# Reshaping a nanobody's interface with a Bacteroides DUF4248 protein

The target, a DUF4248 domain-containing protein from Bacteroides: MKEEKSTFTVRSYTKSELAHLYNPQLTLKNATQVLRRWILHNSELYAGLVHLGYQDRNRIFTPRQVQEIINYLGEP

The starting binder, a nanobody (VHH): QVQLQESGGGLVQAGGSLRLSCAASGSISINDRVGWYRQAPGKQREFVAISRRSHGNAAGSVKGRFTISRDNAKNTVYLQMNSLEPEDTAVYYCNVMDAVNDYWGQGTQVTVSA

Residues are numbered sequentially along each chain, without an antibody numbering scheme. Every structure here is modelled, and every statement about binding is a prediction drawn from such a model rather than a measurement.

The site includes a target helix bearing R37, W38 and H41, and the target's C-terminal stretch from I70 to P76, where another helix gives way to a loop. The binder's CDR3 lies along the first helix, using M97, D98, A99 and D102, while R33 of CDR1 rests on target W38. CDR2 meets the C-terminal stretch through I50, R52, H55 and N57. Framework residues Y37, F47 and G60 add contacts around target H41, N42, E44 and Y72.

Each variant is made from the working design, the best one so far, and is compared with it.

## CDR1 and CDR2 around target W38 and L73

The first variant, R33V in CDR1, gives a large predicted gain. The original arginine packs against target W38, whereas valine touches both W38 and L73. A compact, branched hydrocarbon probably suits these hydrophobic neighbours better than a long side chain ending in a charge. In CDR3, M97 loses its packing on target R37 and A99 its packing on target L26, but the balance is still favorable. V33 enters the working design.

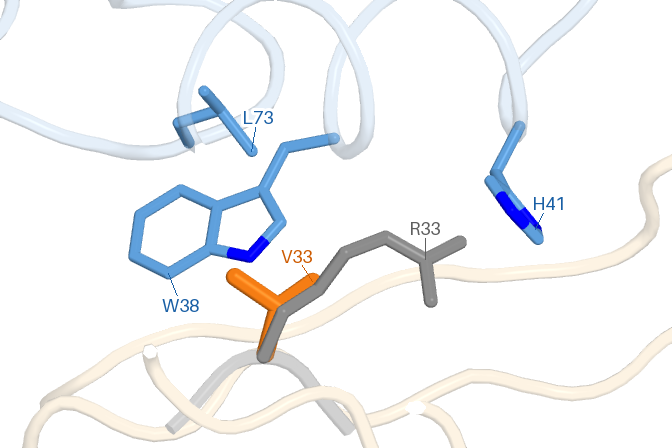
R33V beside target W38, H41 and L73, with the old side chain in gray, the new one in orange and target residues in blue. The close-ups each come from a single predicted structure, whose polar contacts are dashed; a bond that most other predictions lack is treated as absent in the text.

Combining two CDR2 edits with one in CDR3, R52K/N57L/D98H brings a large predicted loss. In the working design, binder R52 lies against target Y22, L73 and P76 and hydrogen-bonds to the backbone of L73 and E75. Lysine exchanges all of this for packing on target W38. Leucine at 57 touches target Y72 but cannot make asparagine's hydrogen bond to the N71 backbone. Histidine at 98 has no lasting contact, where the backbone of D98 bonds to target R37.

Binder N31 also loses its hydrogen bonds to target Y22 and N23, and V33 parts from target L73. New packing by binder M97, A99 and V100 does not compensate. The variant is dropped, and it cannot by itself show which edit costs most.

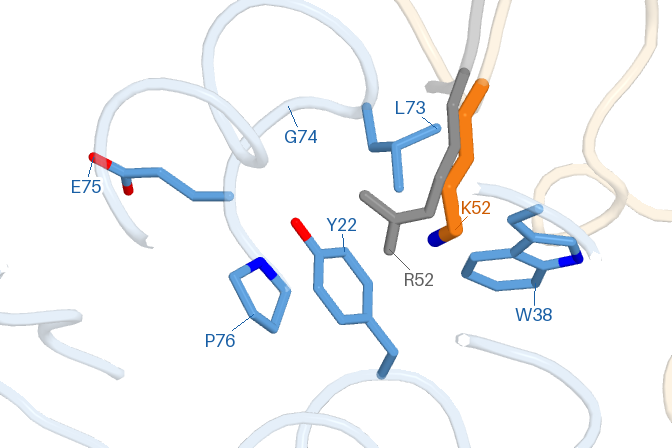
The R52K edit of this variant, with target Y22, W38, L73, G74, E75 and P76.

## CDR3 near target L26, and CDR2 at the target's C-terminus

A99P, in CDR3, leaves predicted binding about the same. Alanine only grazes target N23, L26, V34 and R37. With proline, the binder backbone hydrogen-bonds to R37, but the ring finds no steady packing. The bond alone seems too little to make a difference, and the working design keeps alanine.

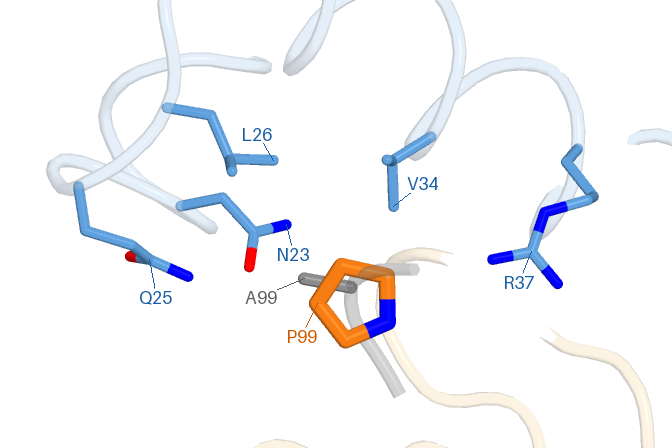
A99P among target N23, Q25, L26, V34 and R37.

A large predicted loss follows from N31M/H55T/A99I, which places an edit in each CDR. Binder N31 hydrogen-bonds to target N23 and the Y22 backbone, while methionine makes no stable contact. Binder H55 bonds to the target's N71 backbone and lies along N71, Y72, L73 and G74, a stretch that the smaller threonine no longer engages. Binder R52 also loses its bond to the target's L73 backbone.

Isoleucine at 99 does add packing on target L26 and a backbone bond to R37. The contacts lost at 31 and 55 plausibly outweigh these, though the effects cannot be separated. None of the edits is kept.

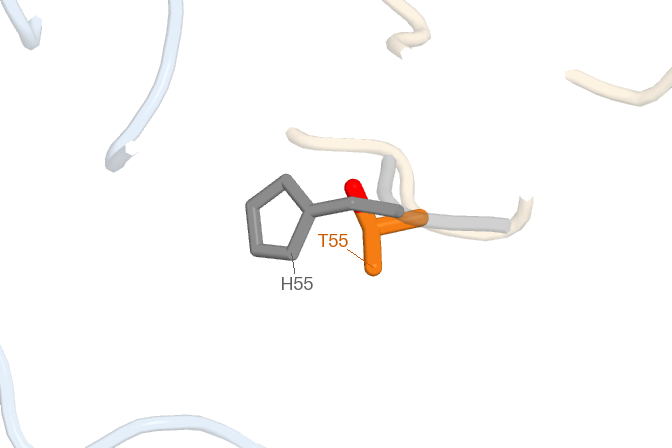
The H55T edit, with the old binder laid onto the new pose and no target residue near enough to draw.

On its own, R52Y in CDR2 produces a large predicted loss. The model cannot place the tyrosine reliably, so there are no new contacts to interpret. Arginine offers a flexible stem for packing and a guanidinium group that can donate hydrogen bonds to the backbone at both target L73 and E75. A rigid aromatic ring is unlikely to reproduce that arrangement.

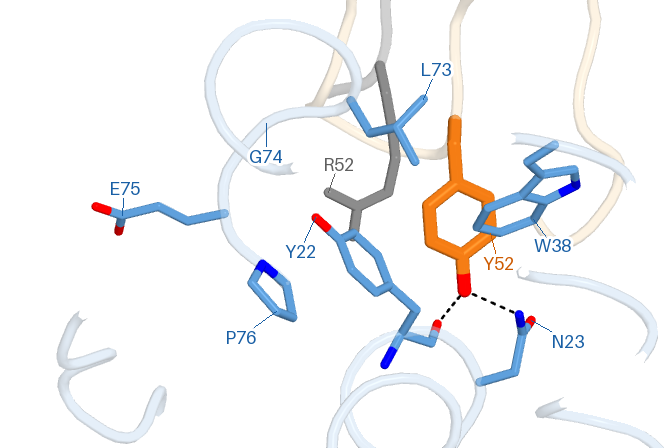
R52Y with target Y22, N23, W38 and the stretch from L73 to P76.

The next variant tests R52K alone, and the result is a large predicted loss. Lysine packs against target Y22 and W38, but gives up the packing on L73 and P76 and the backbone bonds to L73 and E75. Binder N31 again loses its hydrogen bonds, while binder D102 picks up packing on target R37.

Because lysine keeps the positive charge, charge alone is unlikely to explain the preference for arginine. Its reach and its broad, flat array of hydrogen-bond donors are the likelier reasons. R52 stays.

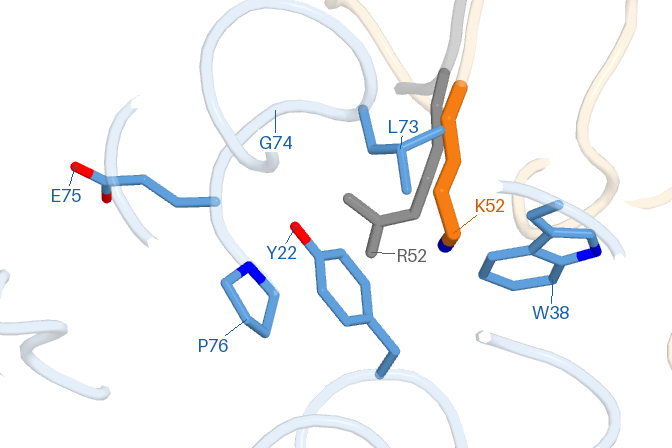
R52K as a single edit, with target Y22, W38 and L73 through P76.

Back in CDR3, A99T yields a predicted gain. Where alanine only brushes the surface, threonine packs against target L26 and V34, and its backbone hydrogen-bonds to R37. The neighbouring binder residue, D98, adds a backbone bond to target W38.

Proline at 99 also makes the R37 bond without any benefit, which points to the added packing, perhaps with the D98 bond, as the useful part. Isoleucine reaches target L26 too, but its companion edits obscure its effect. T99 joins V33 in the working design.

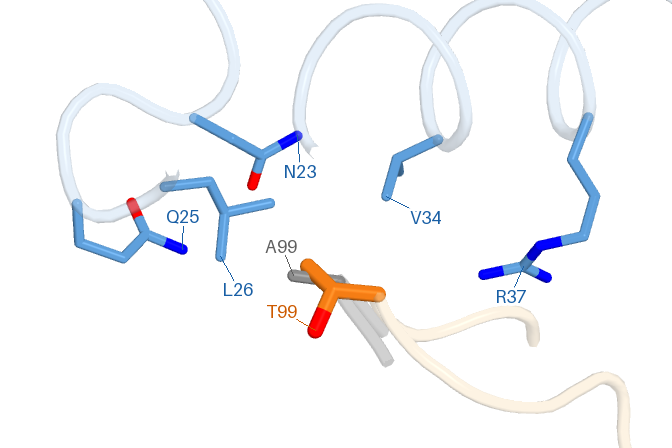
A99T with target N23, Q25, L26, V34 and R37.

## CDR1 and CDR3 around the target's R37 helix

With N31V in CDR1, the model returns a predicted loss. The asparagine amide bonds to target N23 and the Y22 backbone, whereas valine has no polar side-chain group and merely skims target W38. Binder R52 loses both its packing and its hydrogen bond at target L73, and a new bond from binder R53 to the target's P76 backbone does not restore the balance.

Valine suits position 33, but nearby position 31 appears to need a hydrogen-bonding side chain. N31 is retained.

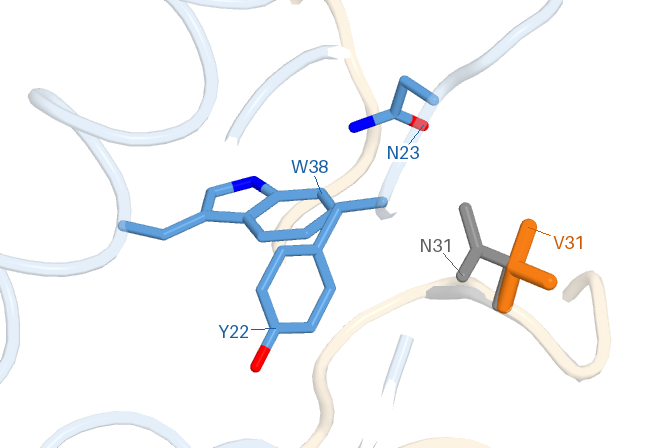
N31V near target Y22, N23 and W38.

M97T, in CDR3, also comes out as a predicted loss. Methionine stretches across target W38 and H41, while threonine makes only glancing contact with these and R37. A long, flexible, sulfur-containing side chain fits well against aromatic rings, and threonine is probably too short to do the same. Although binder I50 gains packing on target N42, and R52 on target W38, the working design keeps M97.

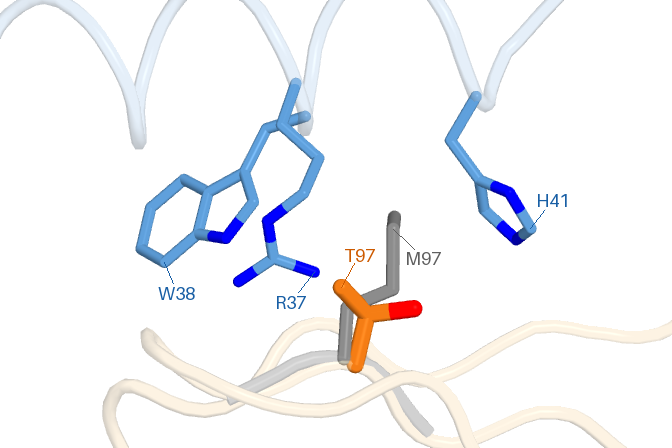
M97T facing target R37, W38 and H41.

Further along CDR3, V100T makes no appreciable difference to the prediction. Valine and threonine are similar in shape, and each has only a light touch on target R37, so their difference in polarity may matter little here. Binder D102 gains a hydrogen bond to target H41 without shifting the outcome. The edit is not carried forward.

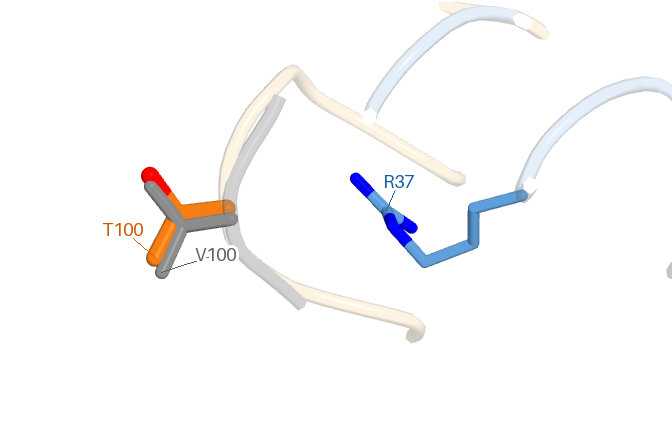
V100T next to target R37.

Predicted binding is likewise unchanged by V34A in the binder's CDR1. Although this position directly follows V33, neither valine nor alanine holds a contact with the target. Neighbours in sequence can have very different roles at an interface. The binder keeps its valine.

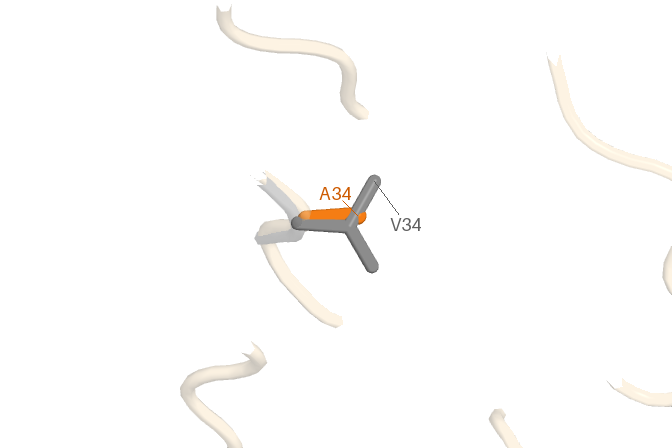
V34A in the binder, with no target residue close enough to be shown.

## In and around CDR2

G56T, in CDR2, is neutral in the prediction. Neither glycine nor threonine engages the target steadily, and the loop seems to have room for the added side chain. The backbone bond from framework G60 to target E44 disappears at no evident cost. The working design stays as it is.

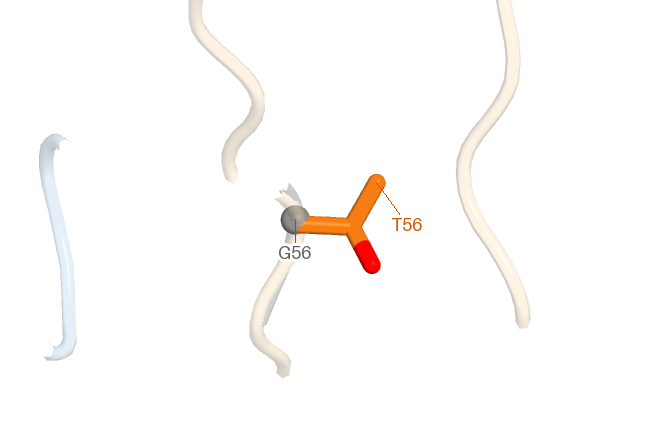
G56T, with no target residue within drawing range.

At the start of CDR2, I50R leads to a predicted loss. Isoleucine packs against target Y72. Arginine keeps that contact and adds both packing and a hydrogen bond at target N42, which looks attractive in isolation.

Around it, however, binder V33 loses its packing on target L73, F47 loses its packing on target N42, and framework Y37 trades packing for a hydrogen bond at target H41. The long, charged side chain may be crowding a well-fitted patch, so an edit should be judged by its neighbours' contacts as well as its own. I50 remains.

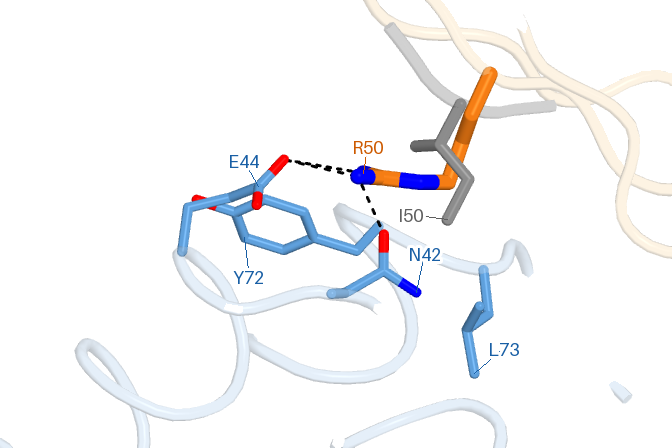
I50R among target N42, E44, Y72 and L73.

## The edges of the site, near target R37 and N23

S54E/G56T/N101D, spanning CDR2 and CDR3, delivers a predicted gain. Binder positions 54 and 56 have no steady target contact before or after, and position 101 keeps the same backbone bond to target R37. The new contacts belong to binder D102, which now packs on target R37 and H41 and hydrogen-bonds to H41. Meanwhile, binder Y37 loses its packing on H41, binder N95 its bond to H41, and binder G60 its bond to target E44.

Extra negative charge near target R37 may help, as may the closer fit of D102. The contacts of the edited residues do not explain the gain, however, and no single edit can be credited, with G56T being neutral alone. All three enter the working design.

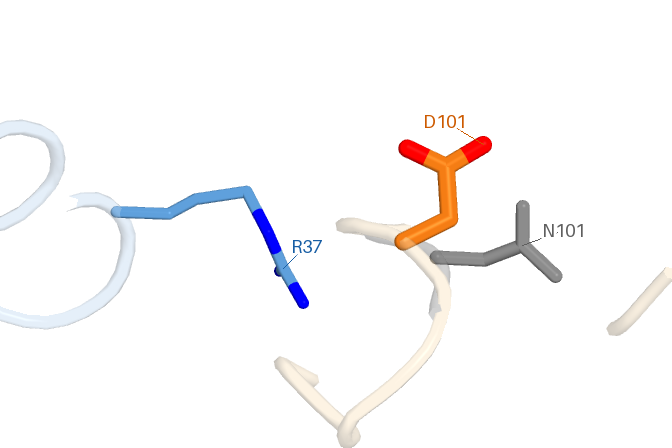
The N101D edit of this variant beside target R37.

D102Y, in CDR3, brings neither a predicted gain nor a loss. Aspartate packs on target R37 and H41, forming a salt bridge with the first and a hydrogen bond with the second. Tyrosine keeps only the packing. Binder H55 also loses its contact with target Y72, and D101 its backbone bond to target R37.

The contacts alone do not explain why the prediction holds level, though a broad ring may make up for some lost polar bonding. D102 is kept.

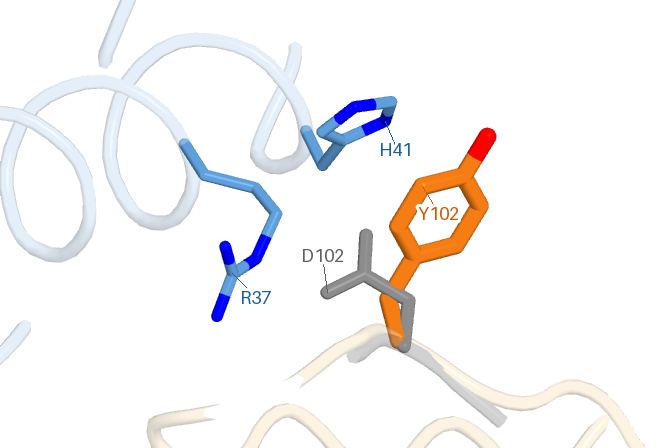
D102Y against target R37 and H41.

In CDR1, N31R results in a large predicted loss. Arginine hydrogen-bonds to target Q25 instead of N23 and the Y22 backbone, and added packing of binder M97 on target H41 does not offset the change. Taken with the valine and methionine variants, this suggests that position 31 needs a side chain that is both polar and short enough to meet those particular partners. The working design retains N31.

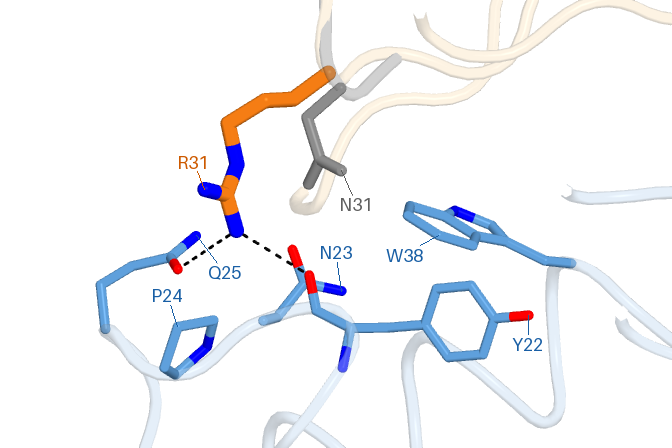
N31R with target Y22, N23, P24, Q25 and W38.

## The whole interface

The best design overall carries R33V/S54E/G56T/A99T/N101D. It shows a large predicted gain over the starting nanobody, and its interface is modelled with confidence.

Its sequence: QVQLQESGGGLVQAGGSLRLSCAASGSISINDVVGWYRQAPGKQREFVAISRREHTNAAGSVKGRFTISRDNAKNTVYLQMNSLEPEDTAVYYCNVMDTVDDYWGQGTQVTVSA

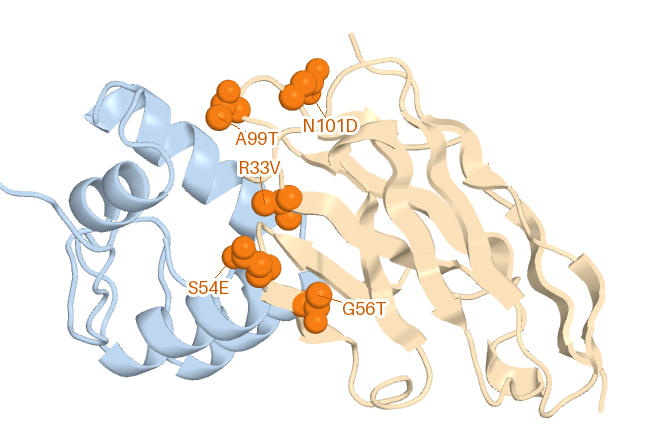
The final complex, with the target in pale blue, the binder in pale orange and the side chains that differ from the start as orange spheres.

Against this target, the predictions favor hydrophobic side chains sized to their places: a compact valine at binder position 33 against target W38 and L73, isoleucine at 50 on target Y72, and a long methionine at 97 on target W38. At 99 they favor threonine, whose small branched side chain reaches target L26 and V34.

Around this packing, they favor polar groups that meet the target's backbone. Asparagine at 31 bonds to target Y22 and also to N23, and arginine at 52 bonds to target L73 and E75. Binder H55 and N57 do similar work around target N71, although their replacements are tested only in combination. CDR3 holds target R37 through backbone bonds and a salt bridge from D102, where tyrosine does about as well. Binder E54, T56 and D101 are favored as a set.

The predictions argue against arginine at 31, 33 or 50, a nonpolar residue at 31, a short side chain at 97, and replacing R52, even with lysine. The single edits tried at binder positions 34, 56 and 100, which have little or no contact with the target, leave predicted binding about where it is.